A surface that mixes aromatic and aliphatic side chains with charged and polar ones poses a chemical problem: a binder must cover the oily parts without stranding groups that need water or a hydrogen-bond partner. Here that surface belongs to a YchJ family protein from Actinomycetes, and the binder is a nanobody. All structures and binding changes come from computer predictions, not measurements.

Target sequence: MSRLSSDRCPCDSGMVFGSCCEPIIRRVKNAPTAQALMRSRYSAFCVGDCEYLLYSWAPETAPDDLELDEDLRWERLEILDTSQGGLWDQFGTVSFVAHYCFVDNSQARGLQREISNFRRYEGRWVYVDGVVS

Starting nanobody, numbered sequentially rather than by an antibody scheme: QVQLQESGGGLVQAGGSLRLSCAASGSDVSKNLVTWYRQAPGKQREWVATMLPSGRKLYASSVEGRFTLSRDNAKNTVYLQMNSLKPEDTAVYYCNLLEHMVLYWGQGTQVTVSS

Structure prediction before any mutation:
Amino acid sequence: MSRLSSDRCPCDSGMVFGSCCEPIIRRVKNAPTAQALMRSRYSAFCVGDCEYLLYSWAPETAPDDLELDEDLRWERLEILDTSQGGLWDQFGTVSFVAHYCFVDNSQARGLQREISNFRRYEGRWVYVDGVVS
Amino acid sequence: QVQLQESGGGLVQAGGSLRLSCAASGSDVSKNLVTWYRQAPGKQREWVATMLPSGRKLYASSVEGRFTLSRDNAKNTVYLQMNSLKPEDTAVYYCNLLEHMVLYWGQGTQVTVSS
Repeated sequence: MSRLSSDRCPCDSGMVFGSCCEPIIRRVKNAPTAQALMRSRYSAFCVGDCEYLLYSWAPETAPDDLELDEDLRWERLEILDTSQGGLWDQFGTVSFVAHYCFVDNSQARGLQREISNFRRYEGRWVYVDGVVS
Repeated sequence: QVQLQESGGGLVQAGGSLRLSCAASGSDVSKNLVTWYRQAPGKQREWVATMLPSGRKLYASSVEGRFTLSRDNAKNTVYLQMNSLKPEDTAVYYCNLLEHMVLYWGQGTQVTVSS
């Protein structure tokens, strides 16, 4: 993990990491919306921050431990749609496509399309589960 | 806790057939992407085929028409039926499962096609 605060945020928001996902991943502030939480989790997958991924997972669905594949490189996030998930909502969904390749072969590419469910847990947004397509 | 086990590899003459299995535990093959890759010695891994949760099947052009995916939900297993095998299909075949951006790999199974 070698992402500087001045680097482009991995989540493809167009902002720098330090002004987008980094403060959320470092727990300086909570994600204000379900979309912001999704972007922060995507960025955490990109930088390999397993502790933040588990922290931002709903307790009922979180894995007991988490190991990420070192050869998997997430390249692009595309937010397709959201439903609810605003400042005052208790539930929200985010539909997205995440594109990946492998470090040892950037031509070996794929994507994951998912509709993810989010909810409040002790005042903060957390990832619950999703439908992969 | 997610684990994948490939089986069904072996030595076969060109023109022959094999069926590979990818058995999963700790995750549901019917709800996640399951993909076959292959890697020959000294070469980069190559995408072979993907089973989508919907049951839609995608194939690399090099194997389309010869390889067929299927899924047995009761056994939590994805199969790759490989027909009309060629020496160029010789490789270690790996399955993976992608569950909410977490990728799990099996150990691989060797397929060797002799001429």

## Design 1: CDR1

What do K31Y, N32S, L33P and V34T do together? The binder's L33 rests on target V132, K31 and N32 graze it, and V34 has no steady contact.

Predicted binding is improved, and this becomes the parent sequence. In a shifted pose, Y31 meets target S133, S32 hydrogen-bonds to Q112 and P33 lies against Y100, while T34 stays uninvolved. The broader CDR1 contact may help, though no replacement can be credited alone.

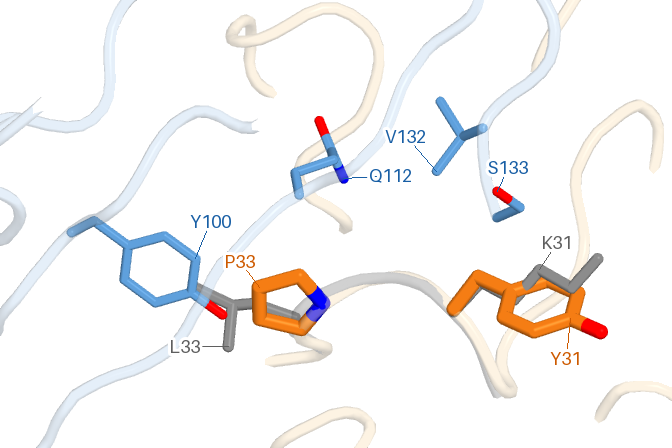
L33P and K31Y near target Y100, Q112, V132 and S133, with the old binder laid onto the new pose, old side chains gray, new ones orange and target residues blue. Dashes in these pictures mark polar contacts in a single prediction; some don't hold up in repeat predictions, and the text doesn't count them.

## Design 2: Position 56

In CDR2, R56 hydrogen-bonds to the backbone of target Q107. How does R56N fare?

Predicted binding is essentially unchanged, and the parent sequence stays. N56 finds no lasting partner, so the arginine's bond appears dispensable.

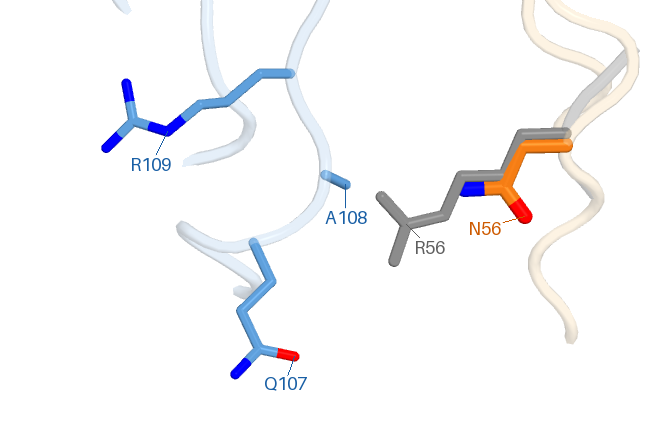
R56N beside target Q107, A108 and R109.

## Design 3: Two leucines

L52 touches target F102, while L103 in CDR3 lies along target E67, L68 and D69, sharing a backbone hydrogen bond with E67. What follows from L52A with L103M?

The modelled interaction gets much weaker. A52 loses contact, M103 moves to target L72, Y100 and F102, and the shifted binder loses the contacts of S32 with Q112 and P33 with Y100. Alanine may be too short here, but either replacement could be responsible.

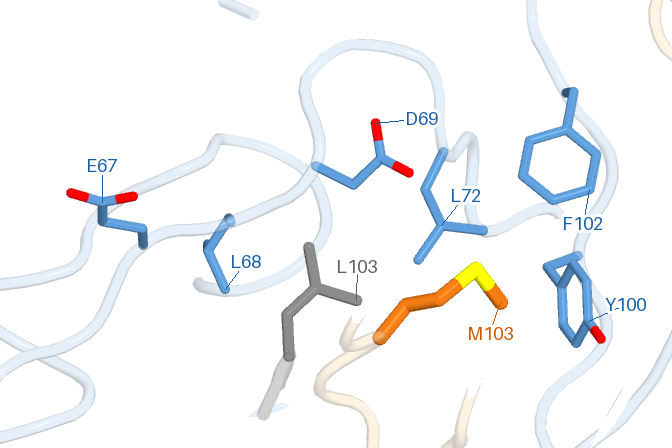
L103M among target E67, L68, D69, L72, Y100 and F102.

## Design 4: CDR1 and CDR3

What about Y31N, S32G, L98A and V102D? Binder Y31 touches target S133, and S32 bonds to Q112. L98 meets W74 and bonds to Q112 through its backbone, while V102 sits against F45, W57 and L66.

This is a far poorer predicted binder. The pose moves, N31, G32 and A98 only brush the target, and D102 ends up near target D69. Lost hydrophobic contact and repulsion between the aspartates probably both contribute.

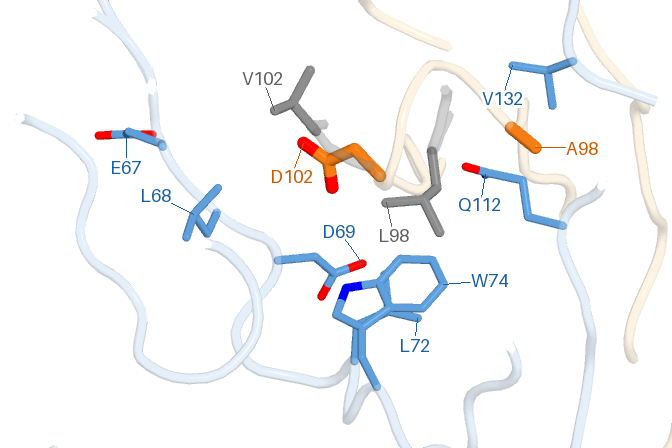
V102D and L98A with target E67, L68, D69, L72, W74, Q112 and V132.

## Design 5: Positions 31 and 56

Y31 contacts target S133, and R56 bonds to the Q107 backbone. What happens with Y31D and R56L?

Predicted binding is reduced. D31 still reaches S133, while L56 has no steady contact. Since R56N is tolerated, suspicion falls on exchanging the broad tyrosine ring for a small acid, although this is not tested alone.

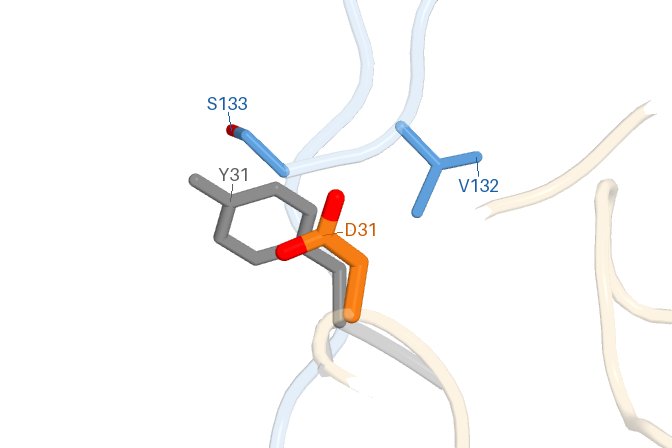
Y31D next to target V132 and S133.

## Design 6: Position 52

How does L52Y affect a position that rests on target F102?

The modelled interaction weakens sharply. Y52 lies against target R109 and G110 instead, bonding to the R109 backbone. The pose shifts, parting binder Y31 from S133 and S32 from Q112. The ring probably cannot fit where leucine does.

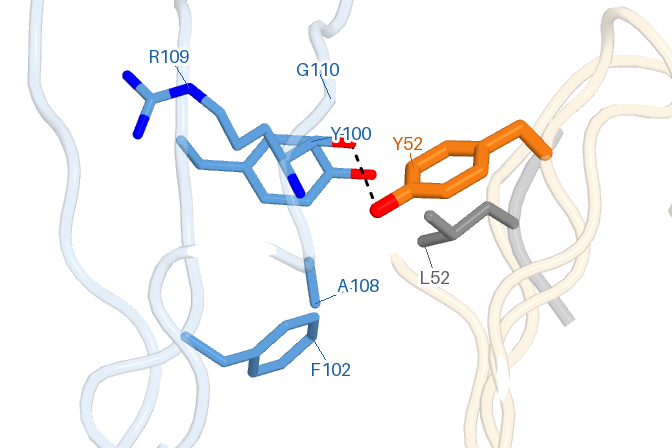
L52Y with target Y100, F102, A108, R109 and G110.

## Design 7: Positions 99 and 101

Binder E99 touches target V132, and M101 nestles among Y42, F45 and W74. What do E99K and M101S bring?

Predicted binding is greatly reduced. The binder cannot be placed reliably, so new contacts are unknown. A small, polar serine would plausibly leave the aromatic pocket empty, but the charge reversal may also matter.

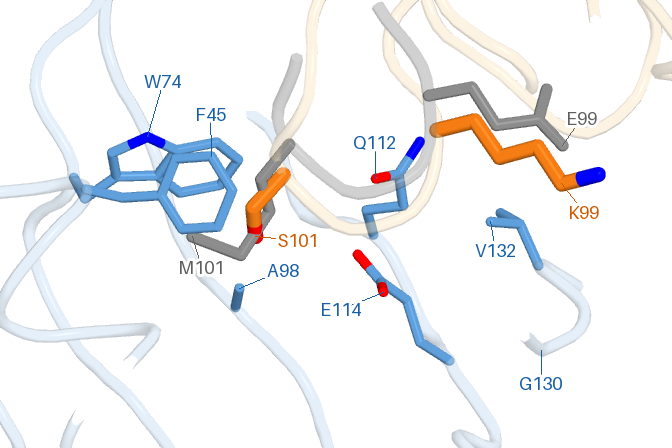
M101S and E99K with target F45, W74, A98, Q112, E114, G130 and V132.

## Design 8: Positions 52 and 102

L52 contacts target F102, and binder V102 contacts F45, W57 and L66. What is the effect of L52M with V102I?

The modelled interaction gets stronger, and both replacements enter the parent sequence. M52 spans target Y100 and F102, while I102 keeps valine's partners and adds P63. Binder H100 also trades hydrogen bonds with E114 and Y127 for one to the G130 backbone. Fuller hydrophobic contact at either replaced position could explain the gain.

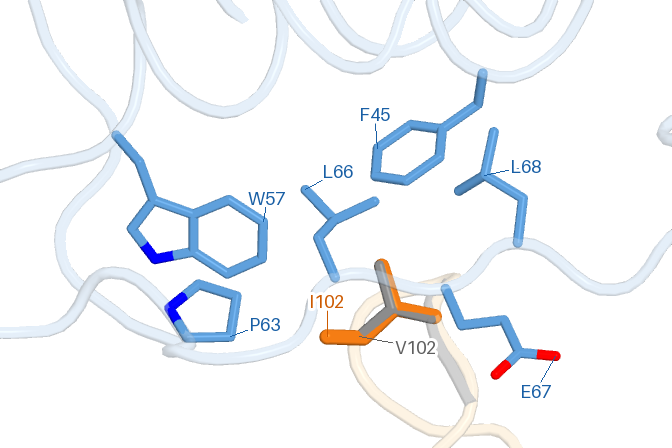
V102I among target F45, W57, P63, L66, E67 and L68.

## Design 9: Position 52 again

With M52 lying against target Y100 and F102, how does M52F compare?

It is a poorer predicted binder. F52 keeps Y100 but leaves F102 for A108 and R109, and binder P33 loses F102 too. Like tyrosine, phenylalanine turns toward R109, suggesting that a flexible chain fits better than a rigid ring.

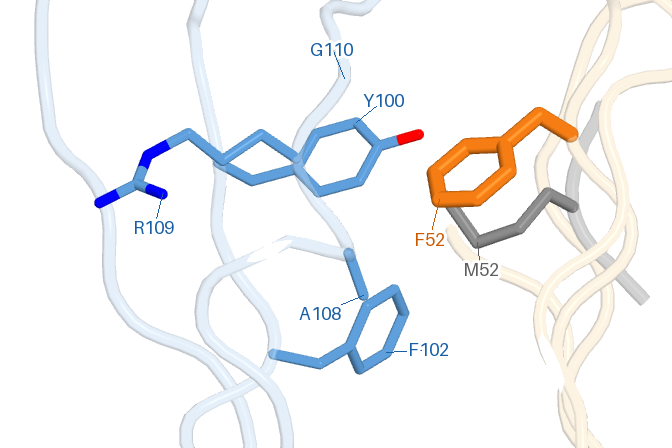
M52F with target Y100, F102, A108, R109 and G110.

## Design 10: Positions 31 and 98

Y31 touches target S133, while L98 covers L72 and W74 and bonds to Q112 through its backbone. What comes of Y31E with L98Q?

Predicted binding falls steeply. In an altered pose, E31 only skims target V132, and Q98 bonds to the L111 backbone instead of covering the hydrophobic patch. A polar amide probably suits that patch poorly, though the lost tyrosine may share the blame.

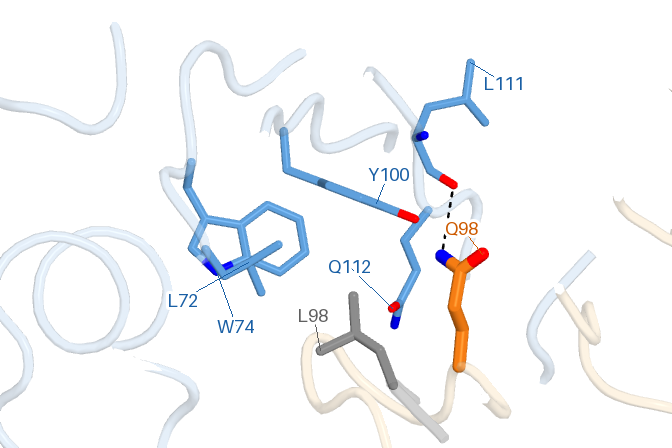
L98Q near target L72, W74, Y100, L111 and Q112.

## Design 11: Positions 33 and 101

P33 lies against target Y100 and F102, and M101 reaches Y42, F45, W74, F96 and A98. How do P33W and M101V fare?

The modelled interaction is far weaker, with no trustworthy structure to inspect. Tryptophan may crowd proline's place, and short, branched valine may fail to reach into the pocket.

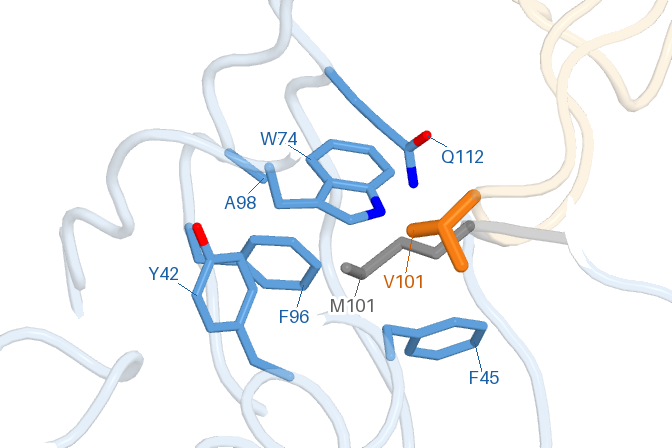
M101V with target Y42, F45, W74, F96, A98 and Q112.

## Design 12: CDR2 and CDR3

What do L58Y, E99K, I102V and L103S do? Binder L58 grazes target N105 and A108, and E99 touches V132. I102 meets F45, W57, P63 and L66, while L103 follows E67 to D69.

Predicted binding is reduced. Y58 gains contact with target Q107 and A108, but K99 and S103 make only glancing contacts, and V102 loses P63. Thinner CDR3 contact is a plausible cause. A pose survives with K99, which points toward M101S as the larger problem in design 7.

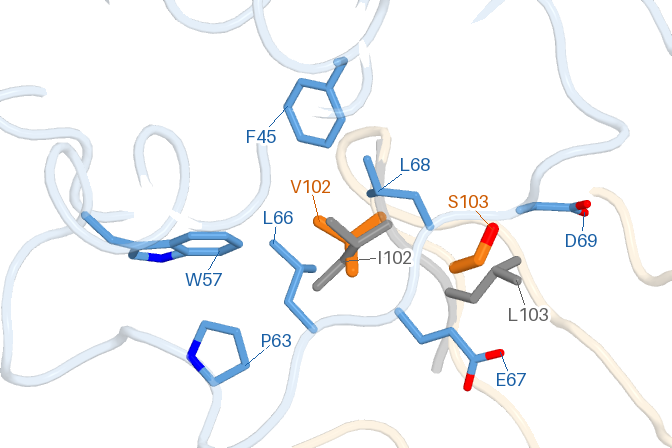
I102V and L103S with target F45, W57, P63, L66, E67, L68 and D69.

## Design 13: Two methionines

M52 touches target Y100 and F102, and M101 occupies the pocket around F45 and W74. What happens with M52S and M101I?

The result is a much poorer predicted binder whose placement is uncertain. Serine offers little to aromatic rings, and isoleucine, although hydrophobic, branches close to the backbone. The pocket may need methionine's slender reach, but position 101 is never changed alone.

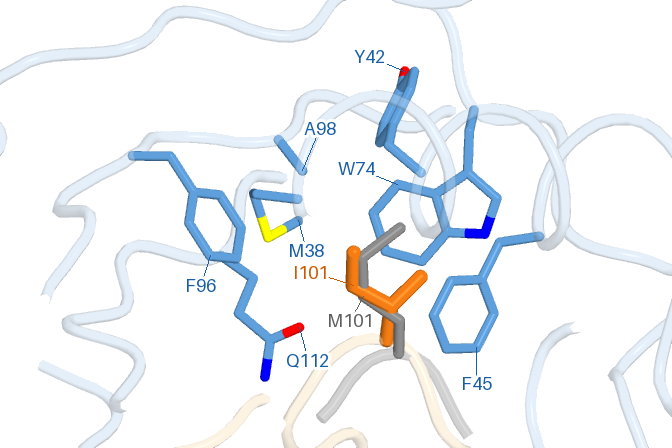
M101I with target M38, Y42, F45, W74, F96, A98 and Q112.

## Design 14: Position 99

Binder E99 rests against target V132. What does E99A do on its own?

Predicted binding is improved, and A99 joins the parent sequence. Alanine only brushes target Q112 and V132, but binder Y31 gains contact with V132 and a backbone hydrogen bond to Q112. A few contacts elsewhere are lost. Removing a long, charged side chain may let CDR1 settle closer.

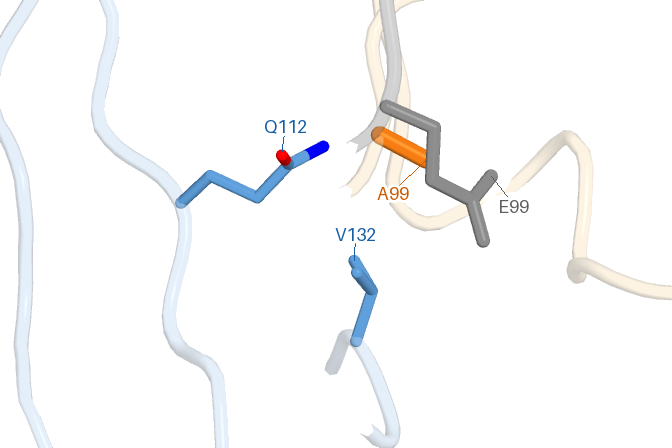
E99A beside target Q112 and V132.

## Design 15: Three loops

How do P33R, P53F, I102T and L103Y fare together? Binder P33 contacts target Y100 and F102, P53 grazes Y100, I102 meets F45, W57 and L66, and L103 touches D69.

The modelled interaction becomes much weaker, and no dependable pose emerges. Added bulk, or polar groups facing hydrophobic patches, could be responsible, but the causes cannot be separated.

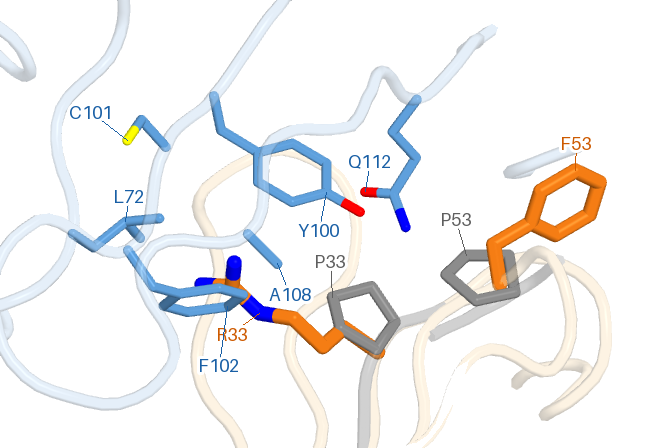
P33R and P53F near target L72, Y100, C101, F102, A108 and Q112, with the variant laid onto the earlier design's pose.

## Design 16: Positions 50 and 103

Binder T50 lightly touches target S106, and L103 rests on D69. What is the effect of T50S with L103V?

Predicted binding is reduced. S50 grazes target N105, and V103 contacts E67 and D69. Framework Y37 trades its bond to N105 for one to D71, and W47 loses S106. These small rearrangements do not clearly explain the decline.

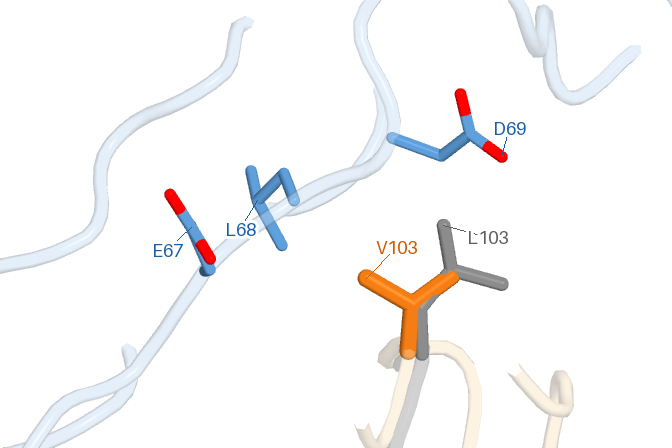
L103V beside target E67, L68 and D69.

## Design 17: Position 58

L58 lies against target S106. What does L58I do?

Predicted binding is about the same, and the parent sequence is kept. I58 makes the same contact, so branching seems to matter little here.

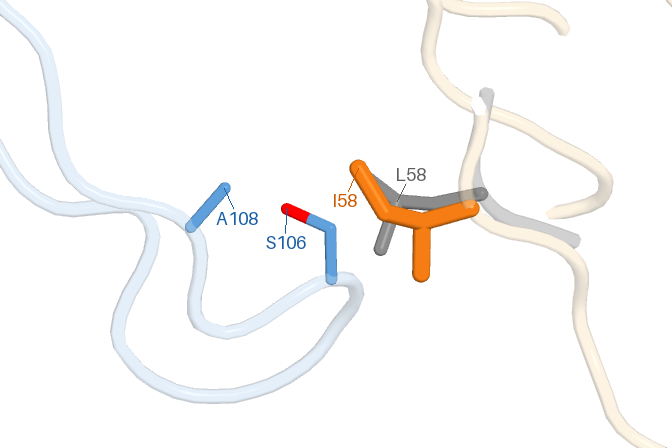
L58I near target S106 and A108.

## What the target wants

Design 14 is the best overall, a far better predicted binder than the start, with a confidently modelled interface. It carries K31Y, N32S, L33P, V34T, L52M, E99A and V102I.

Final sequence: QVQLQESGGGLVQAGGSLRLSCAASGSDVSYSPTTWYRQAPGKQREWVATMMPSGRKLYASSVEGRFTLSRDNAKNTVYLQMNSLKPEDTAVYYCNLLAHMILYWGQGTQVTVSS

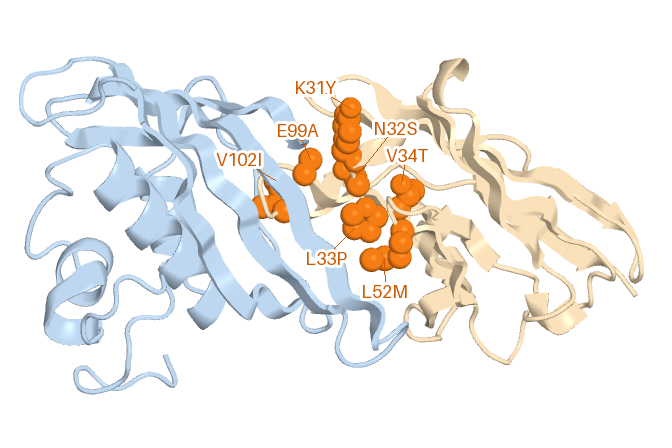
The final complex, with the target pale blue, the binder pale orange and side chains that differ from the start as orange spheres.

The predictions favor a hydrophobic CDR3: leucine at 98 against target L72, W74 and Y100, methionine at 101 among Y42, F45, W74 and F96, and isoleucine at 102 against F45, W57 and L66. They also favor alanine over glutamate at 99, and keeping leucine at 103.

In CDR1, the preferred set is tyrosine at 31 over target V132 and S133, serine at 32 bonding to Q112, and compact proline at 33 against Y100 and F102. In CDR2, position 52 suits a flexible hydrophobic chain beside target Y100, while 56 and 58 tolerate some change.

The clearest thing to avoid is an aromatic ring at 52. With less certainty, because they appear only in combinations, the predictions also disfavor acids at 31, bulk at 33, small or polar residues at 52 and 98, polar residues at 102, and short or branched substitutes for M101.